# An antibody Fv against a YCII-related protein, one replacement at a time

The target was a YCII-related domain-containing protein from Bacillales. Its binding site combined a helical face, part hydrophobic and part charged, with neighbouring strands and a glycine-rich loop.

Target sequence: MAYFAAILEMQDESKNLTYRPHHLEYLEQLGKEGKVFAKGPFGDGSGGMVIYIADNVEKAKQLAENDPYVQEGVRKLDLREWKLQLVQA

Starting antibody Fv: VH: QVQLVQSGAEVKKPGASVKVSCKASGYTFTSYFINWVRQAPGQGLEWMGEISPGSGFAYYDEKFQGRVTMTRDTSISTAYMELSRLRSDDTAVYYCARMELDGYGDFDYWGQGTTVTVSS VL: DIQMTQSPSFLSASVGDRVTITCRASQSVSKFLAWYQQKPEKAPKRLIYKADTLSSGVPSRFSGSGSGTEFTLTISSLQPEDFATYYCQQGAYLPLTFGQGTKLEIK

In silico complex, binder last:
């Protein structure tokens, strides 16, 4: 089990409004399956990020590439393994 | 605090155009969508379209395509909606409303509304 | 277009009553459903979003439930300030659409 950062940079804004609900529903379903650690848009409106939980990079790539935003070319995917270390308060 | 302040009431004749402004304050203007919604007297709410203040891209409901233009000026945090070739059934209160970027398609803050009356 | 049908269209109730307003979508909108309160000559105010999440500053007597095609707004004990028109709105499909409204009046 590992964490993978999917950076989703806006690529085709003309499709954004149409596919936003499908993107959010996809991530909500994966969240229920324990496959999404965190998600959210960047504050400047340039895109967003999803942190996937998967066994390896190949499975994380499958999850990230099945995102409607990626499949429809709304956002460009940049996927990297993130060796997560939580900072204890 | 978040505030959307709209321009004042307008009276127009059929065939004219109207441009309504919506000035945002209390938040980063380019970090939220602006939507336009209207309400005819005694009627329900009707979505007209959405603009991204960051890019300026706008999406219009098909029934307004060709008559509506949504724009913004980021230097003064202001969104605009212009409706052309007005007719009597365009008489309504026009609202601007804020939507979160990756939100659930709902509007968290609304302007006070702008009454547009179209009569001959 | 997704048709949103509210019931009842009109409701007469007394202060202290529990009221329920329902909203039905013509096809599934998942949890992409919001409720608004609108008083005469005022802008709508969001009460509930994501079907069941209470907006900040909204009294806890308001609650929402449902998913898919059937949704409910409940006011557990009506207060004088709750007499208004209520709208549901789906955010899942374009165009975004509202219910026809439910006018809640004092009995």
């Amino acid at each position: 089990m590992a964490y993978f950062a999917a950076i989703l940079e806006m690529q085709d804004e003309s499709k954004n409004l149409t596919y936003r609900p499908h993107h959010l529903e996809y991530l909500e379903q994966l969240g229920k399956e324990g496959k999404v650690f965190a998600k959210g848009p960047f504050g400047d409106g340039s895109g967003g990020m999803v942190i996937y939980i998967a066994d390896n990079v190949e499975k994380a790539k499958q999850l990230a590439e099945n995102d409607p935003y990626v499949q429809e070319g709304v956002r460009k995917l940049d996927l990297r393994e993130w060796k997560l270390q939580l900072v204890q308060a | 605090q978040v505030q959307l302040v709209q321009s004042g009431a307008e009276v127009k004749k059929p065939g004219a155009s109207v441009k309504v402004s919506c000035k945002a304050s209390g938040y980063t203007f380019t970090s939220y969508f602006i939507n336009w919604v209207r309400q005819a007297p005694g009627q329900g709410l009707e979505w007209m379209g959405e603009i991204s203040p960051g890019s300026g891209f706008a999406y219009y409901d098909e029934k307004f395509q060709g008559r509506v233009t949504m724009t913004r000026d980021t230097s003064i945090s202001t969104a605009y909606m212009e409706l052309s070739r007005l007719r009597s059934d365009d008489t309504a209160v026009y609202y601007c409303a804020r939507m979160e970027l990756d939100g659930y398609g709902d509007f968290d803050y609304w302007g006070q509304g702008t009454t547009v009356t179209v009569s001959s | 277009d997704i048709q949103m049908t509210q019931s009842p269209s009109f409701l007469s109730a007394s202060v202290g009553d529990r009221v329920t307003i329902t909203c039905r979508a013509s096809q599934s909108v998942s949890k992409f459903l919001a409720w608004y309160q609108q008083k005469p000559e005022k802008a709508p105010k969001r009460l509930i979003y994501k079907a069941d999440t209470l907006s900040s500053g909204v009294p806890s007597r308001f609650s929402g439930s449902g998913s898919g095609t059937e949704f409910t707004l409940t006011i557990s004990s009506l207060q004088p300030e709750d007499f208004a028109t209520y709208y549901c709105q789906q955010g899942a499909y374009l165009p975004l659409t509202f219910g026809q409204g439910t006018k809640l009046e004092i009995k």

Residues were numbered sequentially along each chain, not by an antibody convention. Every complex was a prediction, and every effect on binding was computed from it rather than measured. Each step was built on the best design so far, the current lead, and compared with it.

## The target loop and the helical face

The first step was heavy-chain S31L in CDR-H1, where the serine formed a hydrogen bond to the backbone of target Gly43. Predicted affinity fell. Leucine still lay against Gly43, but the hydrogen bond was gone, and the larger side chain probably fitted poorly so close to the target backbone.

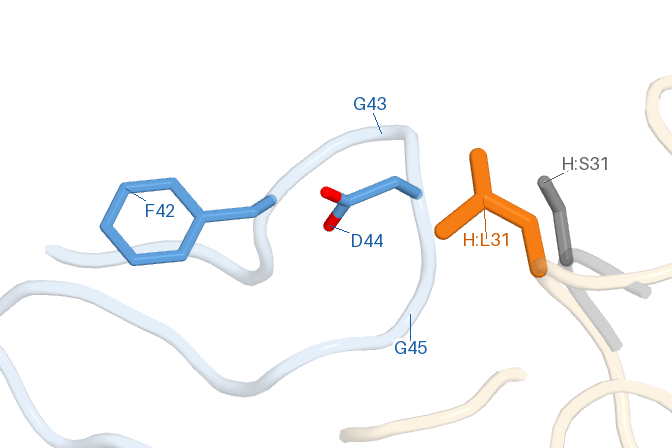
Heavy-chain S31L beside target Phe42 to Gly45, with the old side chain in gray, the new one in orange and target residues in blue. Here and below, any dashes link polar atoms that lie close in one sampled model; the discussion ignores those that don't recur across predictions.

Next came heavy-chain E50W + light-chain F32I. The CDR-H2 glutamate had rested against target Leu17, and the CDR-L1 phenylalanine had covered target Pro21, Leu24 and Glu25. Computed binding went down sharply, and the variant could not be placed reliably on the target. Tryptophan may have crowded the interface, or isoleucine may have covered too little of the helix; the pair could not show which.

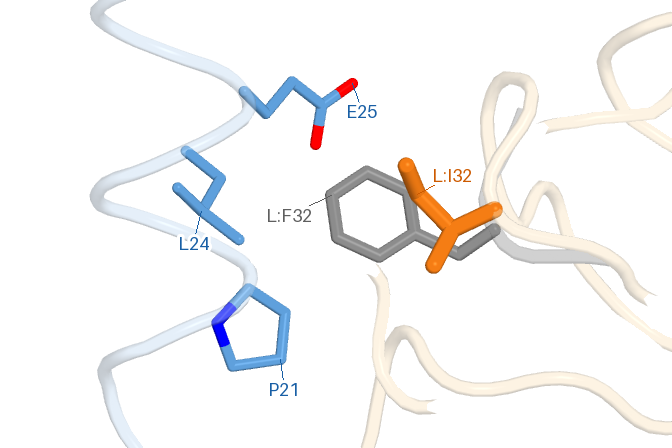
Light-chain F32I, superimposed on the earlier design's pose, with target Pro21, Leu24 and Glu25.

Heavy-chain L101R replaced a CDR-H3 leucine that sat against target Pro41. This was a far poorer predicted binder, again without a dependable binding geometry. A long, charged side chain was presumably hard to accommodate where leucine had met the nonpolar proline ring.

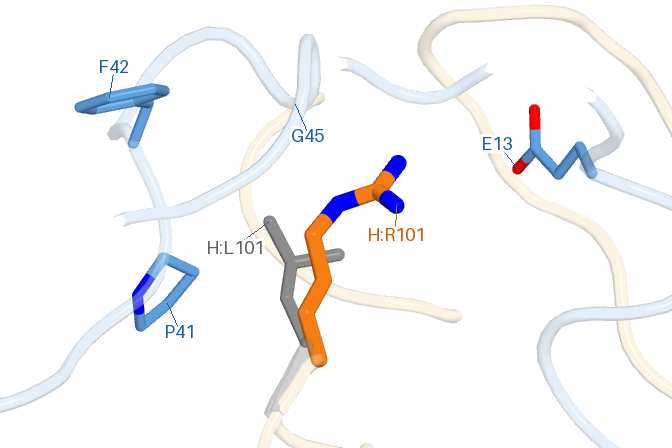
Heavy-chain L101R with target Glu13, Pro41, Phe42 and Gly45.

In CDR-H2, heavy-chain F57Y added a hydroxyl to a ring that lay over target Glu13 and Ser14. Predicted affinity hardly moved, and the starting design remained the current lead. Tyrosine touched the same residues, suggesting that the shared ring supplied the contact.

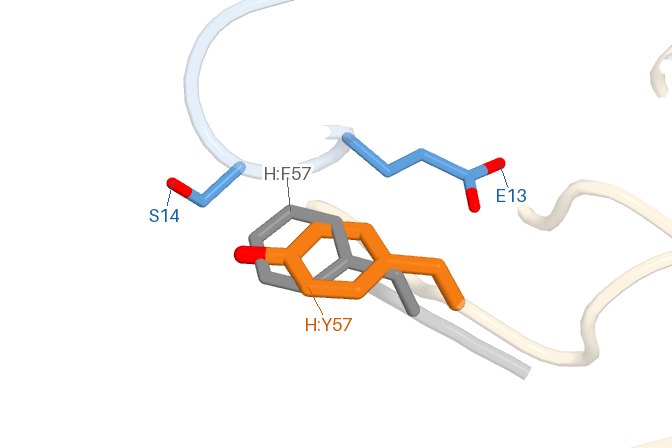
Heavy-chain F57Y with target Glu13 and Ser14.

Heavy-chain T30I changed a CDR-H1 threonine that only grazed target Asp44. The predicted effect was positive, and this variant became the current lead. Isoleucine made fuller contact with Asp44. Even a charged residue offers carbon atoms to rest against, and the slightly longer side chain probably reached them better.

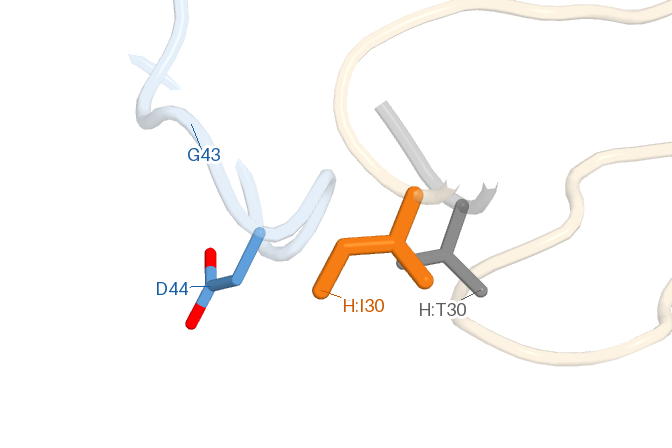
Heavy-chain T30I with target Gly43 and Asp44.

## The light chain and the patch around target Leu17

Light-chain S30I, in CDR-L1, replaced a serine that was hydrogen-bonded to target Glu25. Computed binding stayed about level, so the serine was retained. Isoleucine leaned on Glu25 instead, and that contact may have offset the missing hydrogen bond.

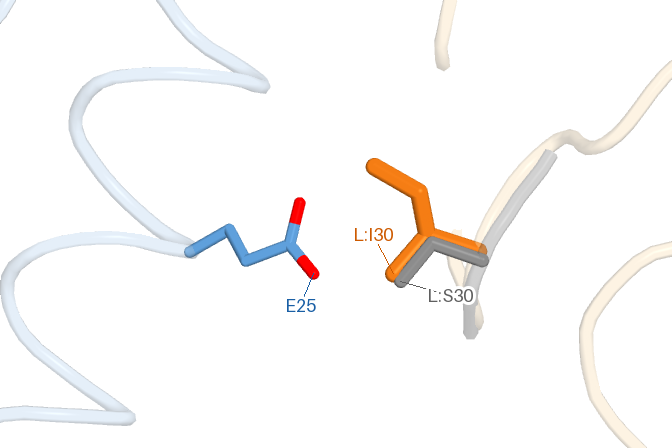
Light-chain S30I with target Glu25.

Light-chain S55D put a negative charge in CDR-L2, where the serine had no consistent contact with the target. The predicted effect was neutral. Aspartate found no partner either, probably because the position was too far away.

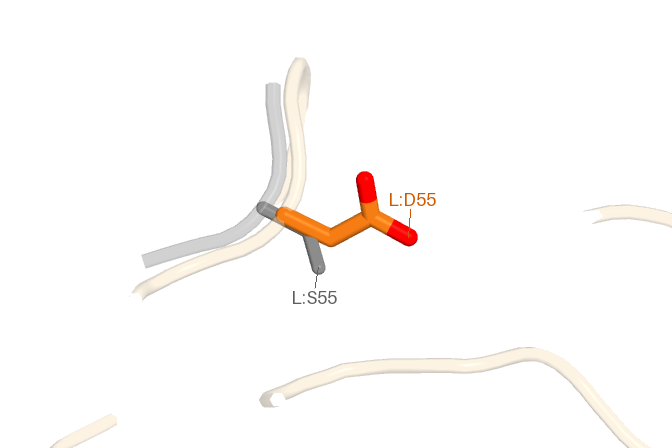
Light-chain S55D, with no target residue near enough to be drawn.

In CDR-L3, light-chain L94N altered a leucine that touched target Leu17. Predicted affinity was essentially unchanged. Asparagine kept that contact, while heavy-chain Glu50 lost its own with Leu17 and heavy-chain Tyr59 settled against target Ser14, hydrogen-bonding to its backbone. These gains and losses may have cancelled.

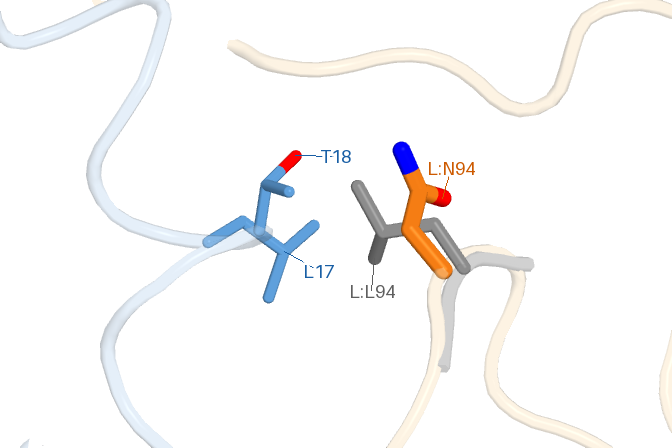
Light-chain L94N with target Leu17 and Thr18.

Heavy-chain Y59V shortened another neighbour of target Leu17, this time in CDR-H2. The variant was about as good a predicted binder, and the current lead stood. Valine still reached Leu17, so the aromatic ring appeared dispensable.

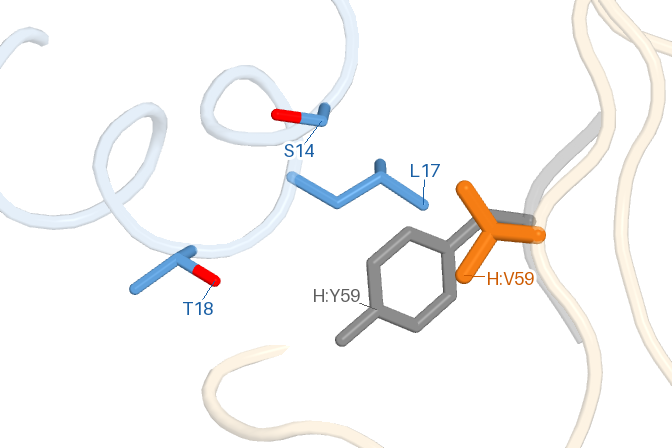
Heavy-chain Y59V with target Ser14, Leu17 and Thr18.

## Around CDR-H3 and the target arginines

The next step paired heavy-chain G54S + D102S. The CDR-H2 glycine had just brushed target Asp44, while the CDR-H3 aspartate lay against target Pro41 and formed a salt bridge with target Arg75. Computed binding went down.

Heavy-chain Ser54 only skimmed target Asp44 and Gly45, and heavy-chain Ser102 kept the proline contact without the salt bridge. Heavy-chain Phe33 and Tyr59 gained contacts, while light-chain Phe32 lost target Glu25. The missing charge pair was a plausible cause, although neither replacement was tested alone.

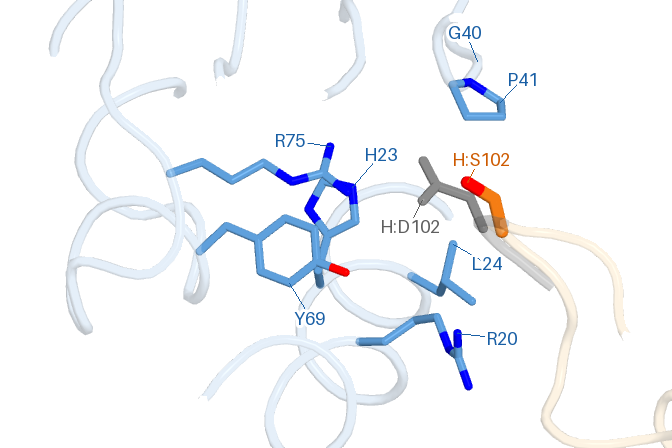
Heavy-chain D102S amid target residues including Arg20, Gly40, Pro41 and Arg75.

Heavy-chain M99F placed a ring in CDR-H3 where methionine had made only marginal contact with target Arg20. Predicted affinity fell steeply. Phenylalanine pressed against target Leu17 and Arg20, and heavy-chain Phe33, Tyr59 and Leu101 added contacts, but heavy-chain Phe57 lost target Glu13. The contacts did not readily explain so large a drop; perhaps the rigid ring disturbed the overall fit.

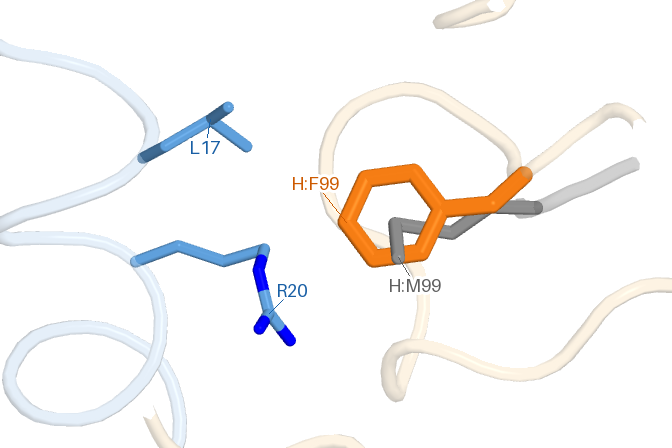
Heavy-chain M99F with target Leu17 and Arg20.

One position along, heavy-chain E100P replaced a glutamate that also lightly touched target Arg20. The predicted effect was negative. Proline had no stable target contact, and although heavy-chain Phe33 now met Arg20, the salt bridge from heavy-chain Asp102 to target Arg75 disappeared. Proline restricts the backbone, so it may have reshaped the loop carrying that acid.

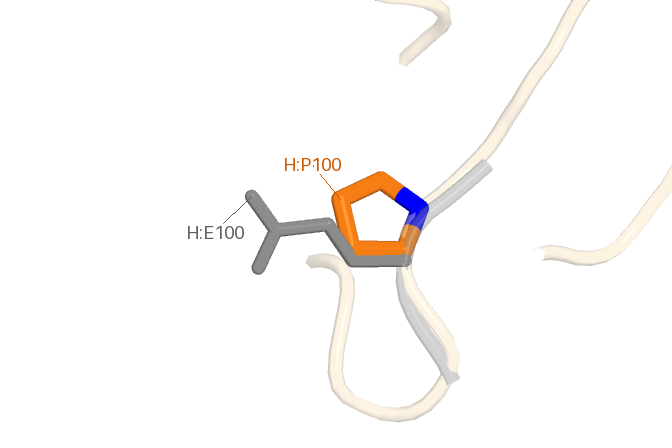
Heavy-chain E100P, with no target residue within drawing range.

Heavy-chain G103L added a side chain where glycine had faint contact with target Arg20 and Leu24. The result was a poorer predicted binder. Leucine engaged them no more fully, and heavy-chain Asp102 lost its contact with target Pro41, though heavy-chain Tyr59 gained interactions around target Glu13, Ser14 and Asn16. The loop may have depended on glycine's size or flexibility. None of these CDR-H3 variants was carried forward.

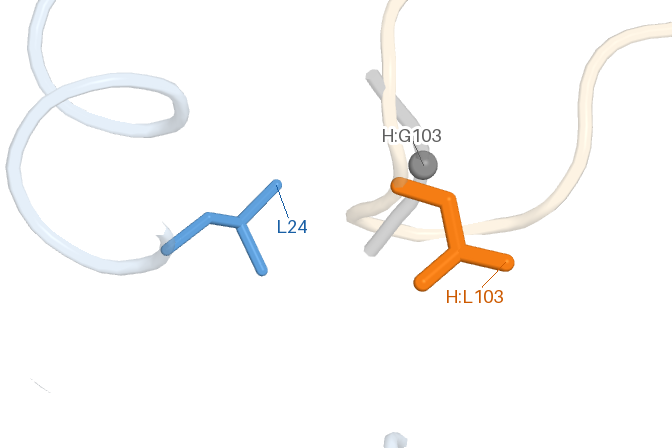
Heavy-chain G103L with target Leu24.

## CDR-H1 at target Gly43 and Asp44

Heavy-chain S31H returned to the serine that hydrogen-bonded to the backbone of target Gly43. Computed binding went down a long way. Histidine preserved the bond and lay against Gly43, and heavy-chain Tyr59 gained contacts at target Glu13 and Ser14, but heavy-chain Ile30 came away from target Asp44. The hydrogen bond alone was apparently insufficient, and as with leucine, bulk was the likely problem.

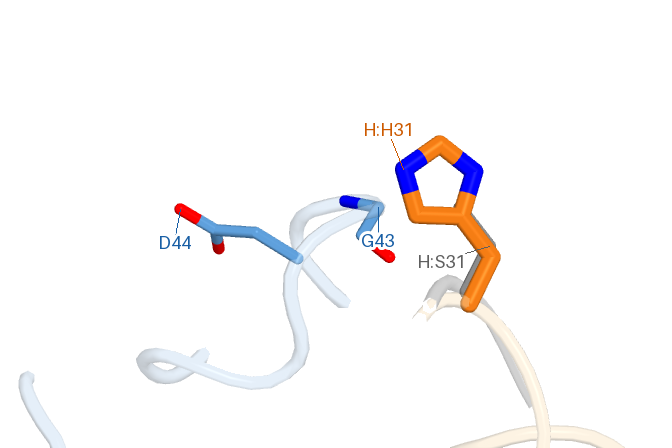
Heavy-chain S31H with target Gly43 and Asp44.

Heavy-chain I30T + S31T changed both the isoleucine resting on target Asp44 and the serine bonded to target Gly43. The predicted effect was strongly negative, and the current lead was kept. Heavy-chain Thr30 again scarcely reached Asp44, while Thr31 touched Gly43 and Asp44 without the hydrogen bond. Undoing T30I probably accounted for some of the loss, and the branched threonine at 31 may have added to it.

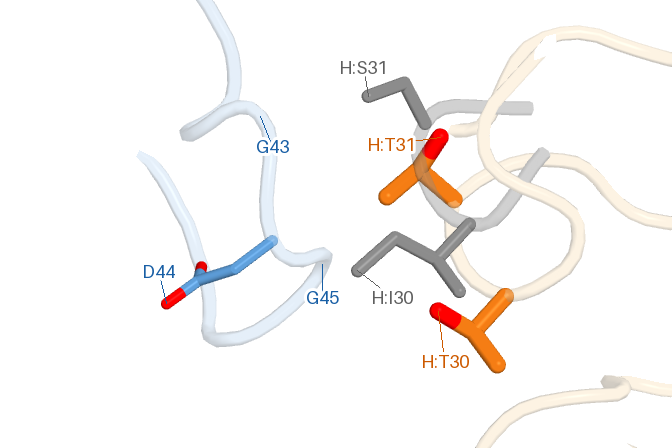
Heavy-chain I30T + S31T with target Gly43, Asp44 and Gly45.

## Around target Arg75 and Glu25

Heavy-chain D102E lengthened the acid that touched target Pro41 and paired with target Arg75. Predicted affinity rose, and the replacement joined the current lead. Glutamate kept both interactions, so the contacts alone did not explain the gain. Its extra methylene may have allowed a more comfortable salt bridge.

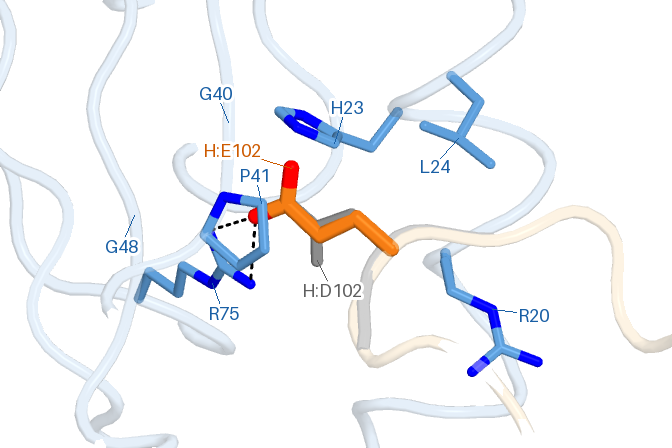
Heavy-chain D102E amid target residues including Gly40, Pro41, Gly48 and Arg75.

Light-chain S30R + A92F replaced the CDR-L1 serine hydrogen-bonded to target Glu25 and a CDR-L3 alanine at the fringe of target Pro21. This was a better predicted binder, and both replacements were kept.

Arginine lay along Glu25 and formed a salt bridge with it, while phenylalanine covered target Pro21 and His22. Light-chain Phe32 gave up Glu25, heavy-chain framework Trp47 met target Leu17, and heavy-chain Glu50 formed a salt bridge with target Arg20. Charge pairing and wider coverage of the helix could both have helped, but their shares could not be separated.

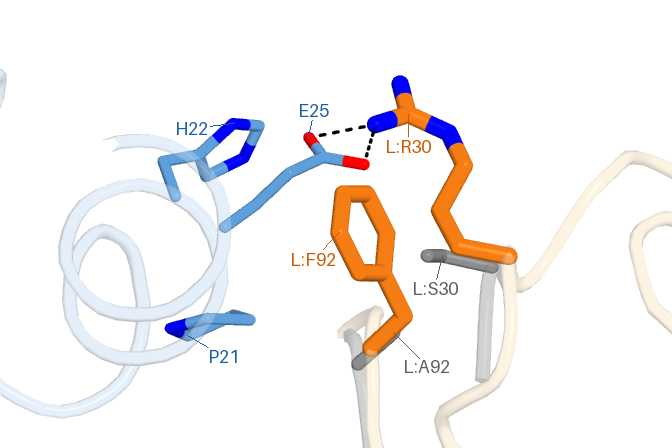
Light-chain S30R + A92F with target Pro21, His22 and Glu25.

## The interface as a whole

The best design in the series carried heavy-chain T30I + D102E and light-chain S30R + A92F. It was a far better predicted binder than the start, with a confidently modelled interface.

Final design: VH: QVQLVQSGAEVKKPGASVKVSCKASGYTFISYFINWVRQAPGQGLEWMGEISPGSGFAYYDEKFQGRVTMTRDTSISTAYMELSRLRSDDTAVYYCARMELEGYGDFDYWGQGTTVTVSS VL: DIQMTQSPSFLSASVGDRVTITCRASQSVRKFLAWYQQKPEKAPKRLIYKADTLSSGVPSRFSGSGSGTEFTLTISSLQPEDFATYYCQQGFYLPLTFGQGTKLEIK

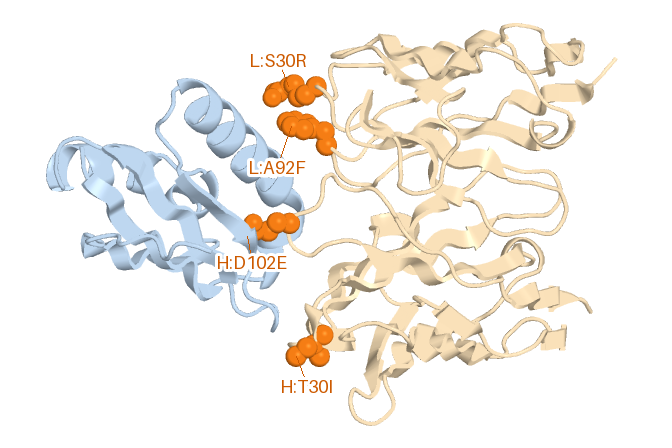
The final complex, with the target in pale blue, the binder in pale orange and side chains that differ from the start as orange spheres.

So what did this target want? At its loop and strands, the predictions favored a hydrophobic heavy-chain Ile30 against target Asp44 and a small, hydrogen-bonding heavy-chain Ser31 at target Gly43. They also favored nonpolar heavy-chain Leu101 on target Pro41, and an acid at heavy-chain 102, preferably glutamate, facing target Arg75.

Along the helical face, the favored design paired light-chain Arg30 with target Glu25 and heavy-chain Glu50 with target Arg20, and set the rings of light-chain Phe32 and Phe92 around target Pro21, though these positions were only varied in pairs. There was more latitude at heavy-chain 57, where either ring served, and at heavy-chain 59 and light-chain 94 beside target Leu17.

The predictions disfavored larger side chains at heavy-chain 31 and, within CDR-H3, phenylalanine at 99, proline at 100, arginine at 101 and leucine at 103. Overall, they favored fuller contact and matched charges that left the heavy-chain loops' existing fit intact.